The target was the ryanodine receptor Ryr from Planctomycetaceae, or possibly one domain of it. The site was mostly helical, with loop residues on either side.

Target: MKTYTPDPIDTSHIKLPTETLDLLEQLAANNHDVWARQRIQDGWTYGPKRDDDKKANPCLVPYNDLPESEKEYDRNTANEVLKAIVALGYRIEK

Starting antibody Fv: VH: QVQLVQSGAEVKKPGASVKVSCKASGYTFTNFKINWMRQAPGQGLEWMGWIDAKDGDTKYADKFQGRVTFTLDTSISTAYMELSRLRSDDTAVYYCAREVKLYGLLLYWGQGTLVTVSS VL: DVVMTQSPLSLPVTLGQPASISCRSSQSLVKDDADILLHWYLQKPGQSPQLLIYKVSDRSSGVPDRFSGSGSGTDFTLKISRVEAEDVGVYYCMQRNYDPLTFGQGTKLEIK

Structure prediction before any mutation:
Amino acid sequence: MKTYTPDPIDTSHIKLPTETLDLLEQLAANNHDVWARQRIQDGWTYGPKRDDDKKANPCLVPYNDLPESEKEYDRNTANEVLKAIVALGYRIEK
Amino acid sequence: QVQLVQSGAEVKKPGASVKVSCKASGYTFTNFKINWMRQAPGQGLEWMGWIDAKDGDTKYADKFQGRVTFTLDTSISTAYMELSRLRSDDTAVYYCAREVKLYGLLLYWGQGTLVTVSS
Amino acid sequence: DVVMTQSPLSLPVTLGQPASISCRSSQSLVKDDADILLHWYLQKPGQSPQLLIYKVSDRSSGVPDRFSGSGSGTDFTLKISRVEAEDVGVYYCMQRNYDPLTFGQGTKLEIK
Repeated sequence: MKTYTPDPIDTSHIKLPTETLDLLEQLAANNHDVWARQRIQDGWTYGPKRDDDKKANPCLVPYNDLPESEKEYDRNTANEVLKAIVALGYRIEK
Repeated sequence: QVQLVQSGAEVKKPGASVKVSCKASGYTFTNFKINWMRQAPGQGLEWMGWIDAKDGDTKYADKFQGRVTFTLDTSISTAYMELSRLRSDDTAVYYCAREVKLYGLLLYWGQGTLVTVSS
Repeated sequence: DVVMTQSPLSLPVTLGQPASISCRSSQSLVKDDADILLHWYLQKPGQSPQLLIYKVSDRSSGVPDRFSGSGSGTDFTLKISRVEAEDVGVYYCMQRNYDPLTFGQGTKLEIK
């Protein structure tokens, strides 16, 4: 079995306007809530430690209560989505 | 585009009050905090506090606690700063600025409102 | 409150020469893995302040690359590699790691 090597879209040349920082945090928070809602629908609950057998996860809290490291994963994902949209030839407008 | 337009210059006597308006456009007003700063002539920027347009929650800098009140009229996307019991050292340019959602940046600023308190 | 101390407070510079502005915080802005929320603003004559650099080193959109920021802990620096006439104004550092937010005193950059 070959080792999986991720190859995301090259966004290294994309610089988003500073104004997108408003959008970035909102998308990161929304991404978390979409994930959490699906987990809750699947029977997961909050627990202080991840426990797959009991379906417990410490990240089943409001976005603002997440550790900064967990928020950063959502922010990085949202940022790369926004950059990828532009890299694929689209424009982001209000 | 995001724009903050403040009310015009004011001249006040000591002991009076002043109310400065900050009208926002180009975004959903209730989603963001408005910060207030002032700048006395020849001096640096001084933070006065913020109001959260979502729910009207406020934070006042200790120096202004008890003299400053922030209010909103969400129907016209406008924030207000009222400063009471004015003194000559309250002469300053007063600024509103909107935070962005991330990093606490004050990216968008009003044009400033000169308030002169003369005795 | 975190006190932000800038130096120099007055900075006369010859056109085309480099400039450097120091900003020092009264306590470290490094907290665990959190971002260092040290920002720089420029207030040009007769204008409102405008964002120049955020998070120590990230340029705001539209800011030329002759502006750069650096630093960590308590010591931060804004550099201009070649000063141009439109760079005249007062530069402020500001921190948001601690409540309340606080500004430096400002550095007035002037052309000699």

All structures and outcomes here were computed rather than measured, with each mutation judged from the predicted interface. Binder residues carry VH or VL and are numbered sequentially along each chain; the others belong to the target. Each design was made from and compared with the best so far, called the reference, beginning with the starting Fv.

Carrying VH V100W, the modelled complex appeared less stable than the reference. Neither valine nor tryptophan at this CDR-H3 position gave a reliable placement on the target, so there were no contacts to explain the drop.

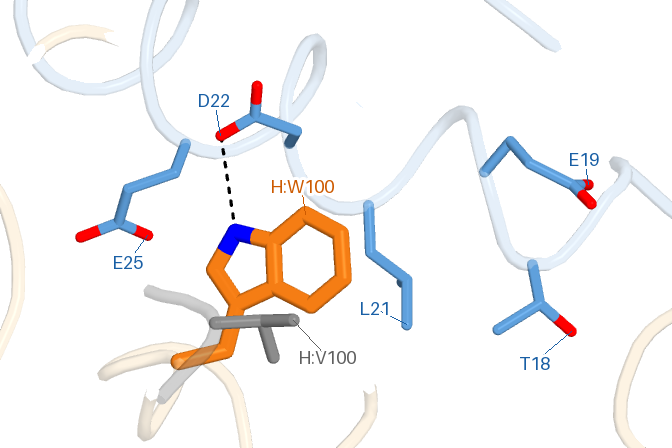
VH V100W near target Thr18, Glu19 and Asp22, with the old binder laid onto the new pose (old side chain gray, new one orange, target residues blue). Here and below, any dashes link polar atoms that lie close in one sampled model; the discussion ignores those that don't recur across predictions.

In the VH K101L variant, the predicted interaction was strengthened, and this became the reference. The previously unsettled Fv now docked, with VH Leu101 in CDR-H3 making a backbone hydrogen bond to Asp22 and resting against Asp22, Glu25 and Gln26. Lysine might seem the natural partner for an acidic helix, but leucine probably fitted the carbon portions of those side chains better.

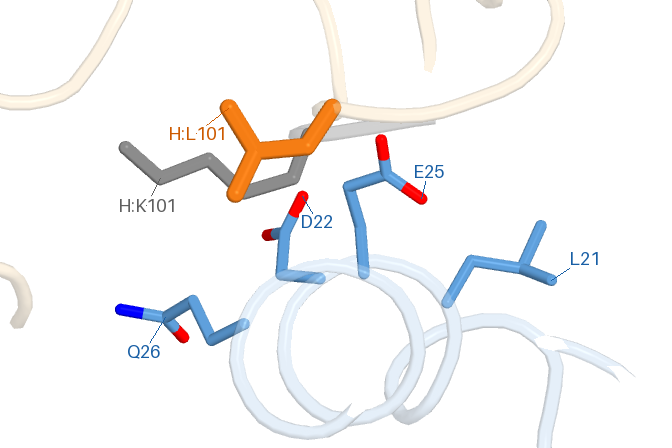
VH K101L beside target Asp22, Glu25 and Gln26.

Following VH L102N, the complex was predicted to be less stable. VH Leu102 had lain against Leu24, Glu25 and Arg75, whereas asparagine kept only Glu25, adding a hydrogen bond to it. VH Leu107 also lost Glu19. The new polar bond apparently could not replace the broader packing.

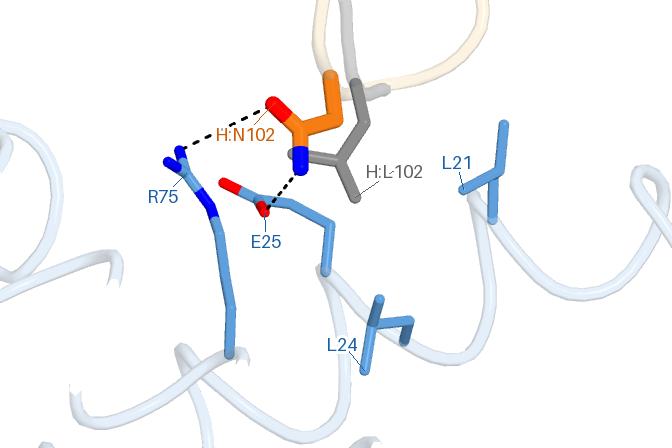
VH L102N with target Leu24, Glu25 and Arg75.

Bearing VH N31D/L101F, the binder was expected to bind less strongly. VH position 31, in CDR-H1, only grazed Gln26 with either residue. Phenylalanine retained leucine's backbone bond and packing partners, and VL Ser61 picked up Pro17, so the contacts did not explain the loss.

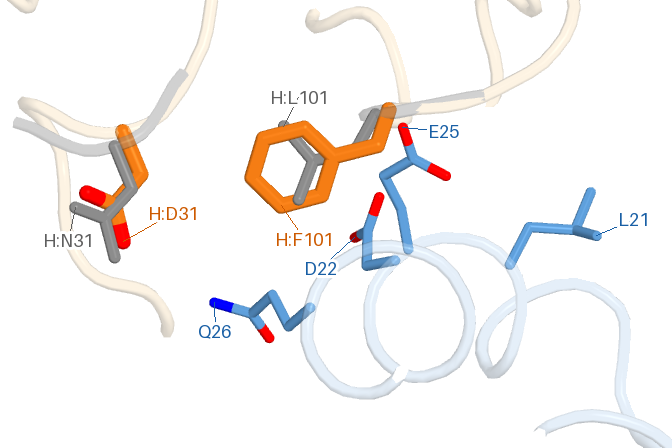
VH N31D/L101F near target Asp22, Glu25 and Gln26.

With VH V100I/Y103S, the modelled complex appeared far less stable. In the reference, these CDR-H3 residues had rested on Asp22 and Leu21 respectively; the variant could not be placed reliably. Taking the aromatic ring off Leu21 was a plausible cause, though the larger isoleucine may have contributed.

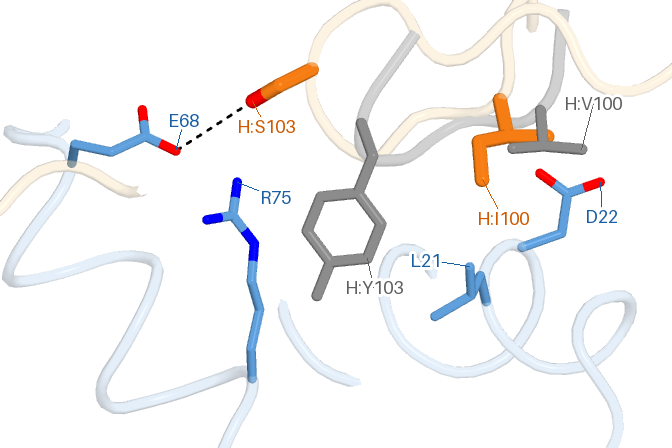
VH V100I/Y103S with target Leu21, Asp22, Glu68 and Arg75.

In the VH V100T/L101K variant, the computed interaction was weakened. Threonine sat against Asp22 as valine had. The restored lysine kept the backbone bond and the packing with Asp22 and Glu25, but lost Gln26 and formed no salt bridge. That fitted the earlier preference for leucine.

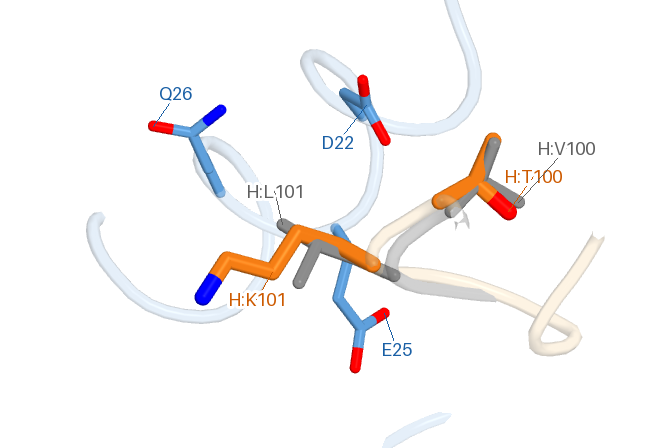
VH V100T/L101K beside target Asp22, Glu25 and Gln26.

After VH N31D/V100T, the predicted complex was more stable, and both mutations entered the reference. VH Asp31 still only brushed Gln26, and VH Thr100, similar to valine in shape but more polar, still met Asp22, leaving the gain unexplained. Each mutation had already appeared in a losing design that also replaced VH Leu101, but neither was tested alone.

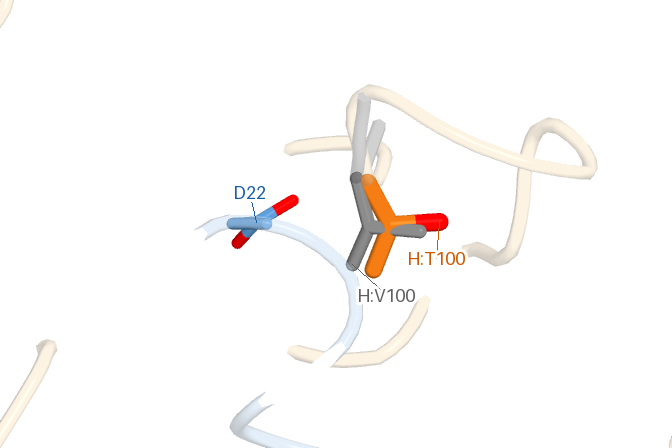
VH V100T next to target Asp22.

Bearing VH L107K/VL R59Y, the binder was predicted to bind less strongly. In CDR-H3, lysine kept leucine's packing with Thr18 and Glu19, adding a hydrogen bond to the former and a salt bridge to the latter. In CDR-L2, however, tyrosine lost arginine's backbone hydrogen bond to Lys15. Elsewhere, VH Leu102 gained Leu21 while VH Thr100 lost Asp22. The losses may have outweighed the salt bridge, a bond often worth little on a solvent-exposed surface.

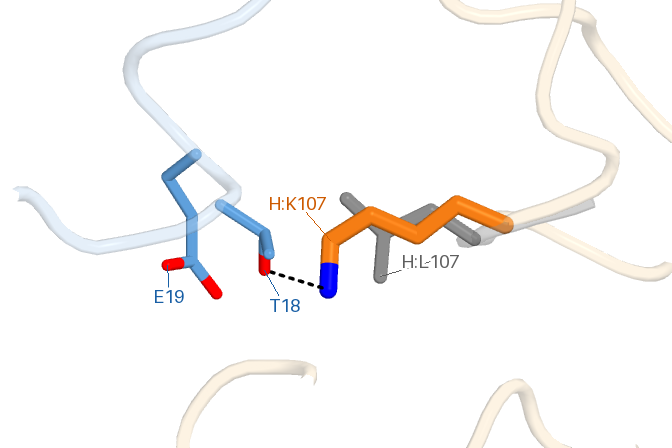
VH L107K beside target Thr18 and Glu19.

Carrying VH L105I/VL S61L, the modelled complex appeared less stable. VH position 105 stayed on the fringe, skimming Leu21 and no longer Thr18. VL Ser61 in CDR-L2 had hydrogen-bonded to Thr18 and Glu19; leucine leaned on Lys15 and Pro17 but kept only the backbone bond to Thr18. The missing hydroxyl was the likelier cause.

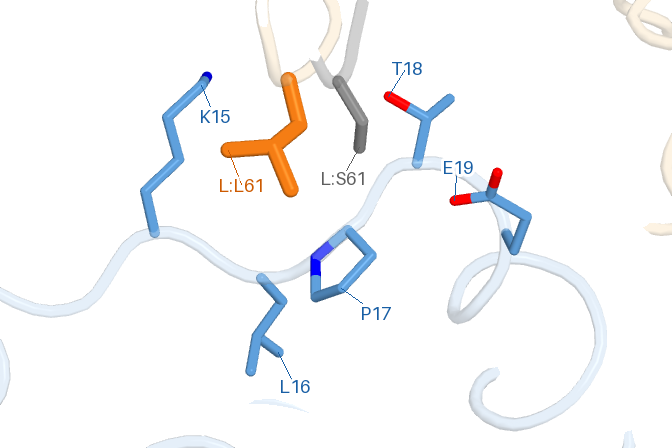
VL S61L along target Lys15 to Glu19.

In the VH F32H/VL R59I variant, the predicted interaction was roughly preserved, and the reference was kept. Histidine in CDR-H1 lay against Asp22 as phenylalanine had, and isoleucine retained the Lys15 bond, which came from the backbone. VH Leu102 gained Leu21 and VH Thr100 lost Asp22, suggesting that this exchange need not be costly.

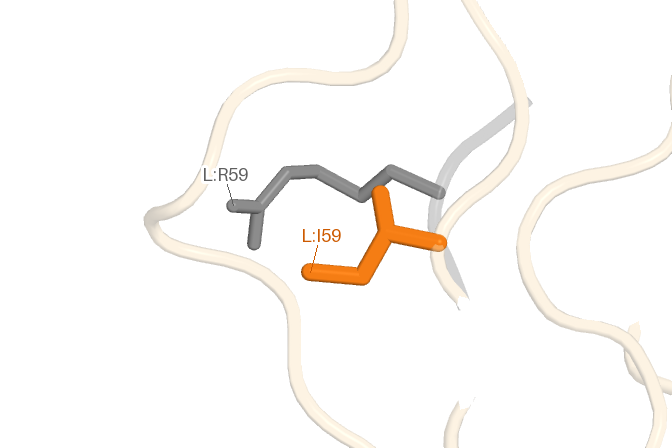
VL R59I, with no target residue close enough to draw.

Following VH Y27E/VL Y54F, the computed complex was about equally stable, so neither mutation was adopted. In CDR-H1, glutamate turned a glancing contact with Lys94 into a salt bridge, but VH Gly26 lost its backbone bond to that lysine. In the framework, VL Phe54 kept tyrosine's packing with Leu21 but not Thr18. Gains and losses may have cancelled.

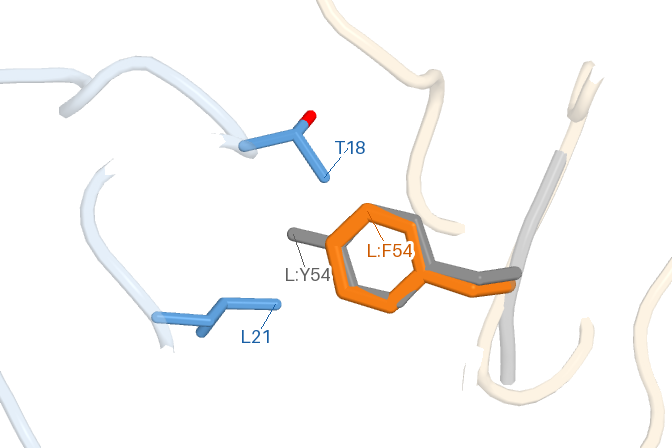
VL Y54F near target Thr18 and Leu21.

With VH R98N/VL Y54A, the binder was expected to bind far less strongly. No dependable docking remained. The mutations removed both the salt bridge from VH Arg98 in CDR-H3 to Asp22 and the VL ring covering Thr18 and Leu21. Either loss could have been decisive.

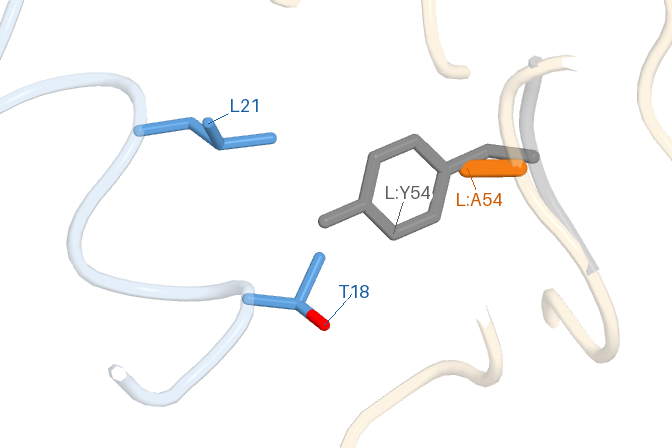
VL Y54A near target Thr18 and Leu21, with the variant laid onto the earlier design's pose.

Carrying VL D35H/R59Q, the modelled complex appeared more stable, and this design became the reference. VL Asp35 in CDR-L1 had held a negative charge close to Glu72, whereas histidine packed against that glutamate and hydrogen-bonded to it. Glutamine kept the backbone bond to Lys15, and VL Ser61 gained Pro17. Relief of charge repulsion was the simplest reading, although the mutations were not separated.

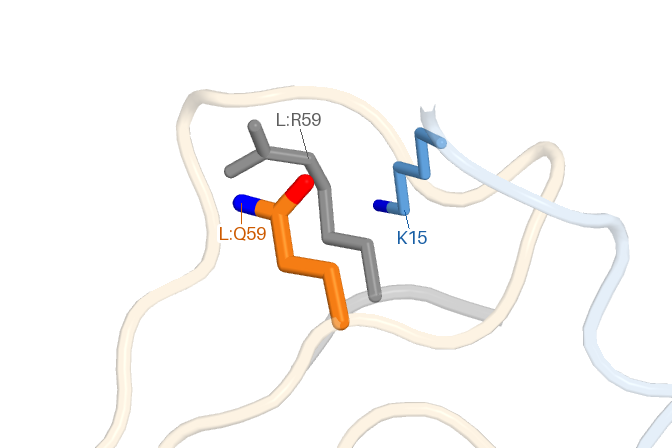
VL R59Q next to target Lys15.

In the VH T100R/L101V variant, the predicted interaction was greatly weakened. VH Thr100 had by then only brushed Asp22, while VH Leu101 spanned Asp22, Glu25 and Gln26; afterwards the Fv had no clear placement. Arginine may have been too bulky, as tryptophan perhaps was there, or valine too short to replace leucine.

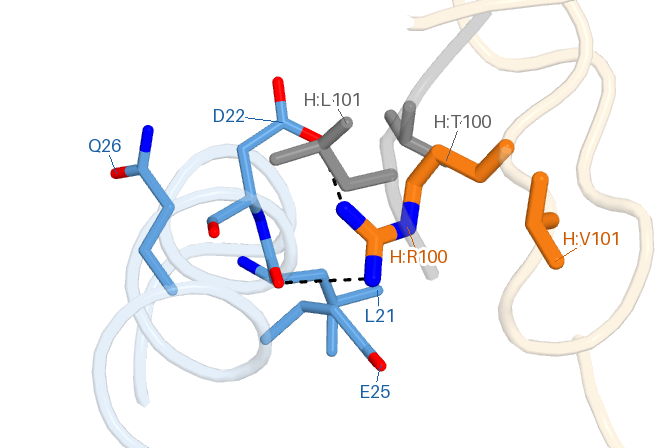
VH T100R/L101V near target Asp22, Glu25 and Gln26.

After VH Y103K/L105D, the computed complex was far less stable. VH Tyr103 had covered Leu21, with VH Leu105 lightly touching Thr18 and Leu21, and the variant no longer docked convincingly. Charged groups probably suited this hydrophobic spot poorly, and both designs lacking VH Tyr103 suffered large drops.

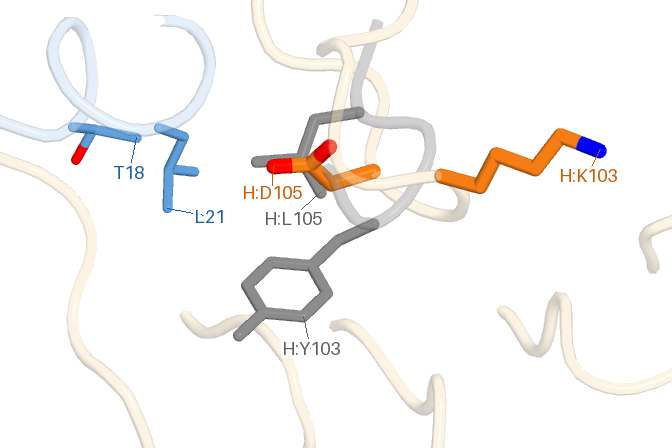
VH Y103K/L105D with target Thr18 and Leu21.

Bearing VH L102N, the binder was predicted to bind less strongly. As on the earlier background, asparagine hydrogen-bonded to Glu25 but gave up Leu24 and Arg75, and VH Leu107 came off Glu19. The repeat supported a need for nonpolar packing here.

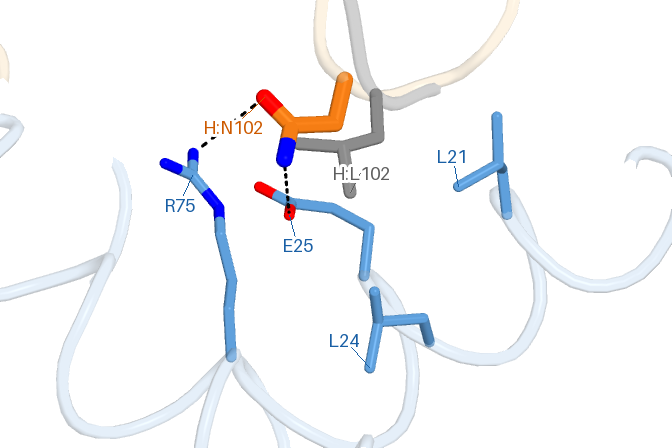
VH L102N beside target Leu24, Glu25 and Arg75.

With VL D33G, the modelled complex appeared about as stable as the reference, which was retained. Neither aspartate nor glycine at this CDR-L1 position made a consistent target contact, so there was presumably little to gain or lose.

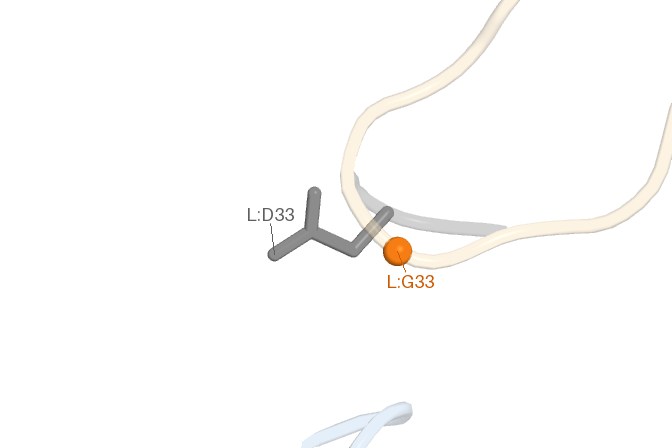
VL D33G, with no target residue near enough to show.

The best design overall carried VH N31D/V100T/K101L and VL D35H/R59Q. It was predicted to bind far better than the starting Fv, although confidence in its interface was only moderate.

Final Fv: VH: QVQLVQSGAEVKKPGASVKVSCKASGYTFTDFKINWMRQAPGQGLEWMGWIDAKDGDTKYADKFQGRVTFTLDTSISTAYMELSRLRSDDTAVYYCARETLLYGLLLYWGQGTLVTVSS VL: DVVMTQSPLSLPVTLGQPASISCRSSQSLVKDDAHILLHWYLQKPGQSPQLLIYKVSDQSSGVPDRFSGSGSGTDFTLKISRVEAEDVGVYYCMQRNYDPLTFGQGTKLEIK

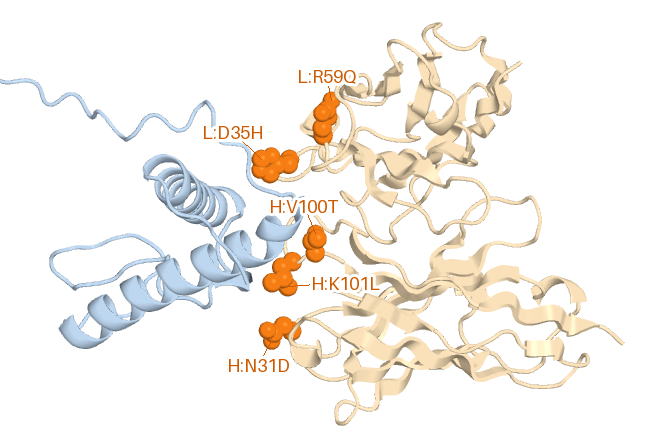
The whole final complex, with the target pale blue, the binder pale orange and the side chains that differ from the start as orange spheres.

Overall, the predictions favored nonpolar and aromatic CDR-H3 side chains along the target's Thr18 to Gln26 stretch, despite its acidity. The clearest evidence was for leucine at VH 101, against Asp22, Glu25 and Gln26, and at VH 102, against Leu24, Glu25 and Arg75. Paired mutations also supported keeping rings at VH 103 and VL 54 over Leu21, and VH Arg98 for its salt bridge to Asp22. VH Phe32, VH Leu107 and VH Tyr108 supplied further packing.

Around that core, the models preferred a small hydroxyl at VL 61 for Thr18 and histidine over aspartate at VL 35, facing Glu72. VL 59 tolerated several side chains as long as its backbone bond to Lys15 survived. The predictions argued against bulky residues at VH 100, charges beside Leu21, and trading broad packing for an isolated polar bond.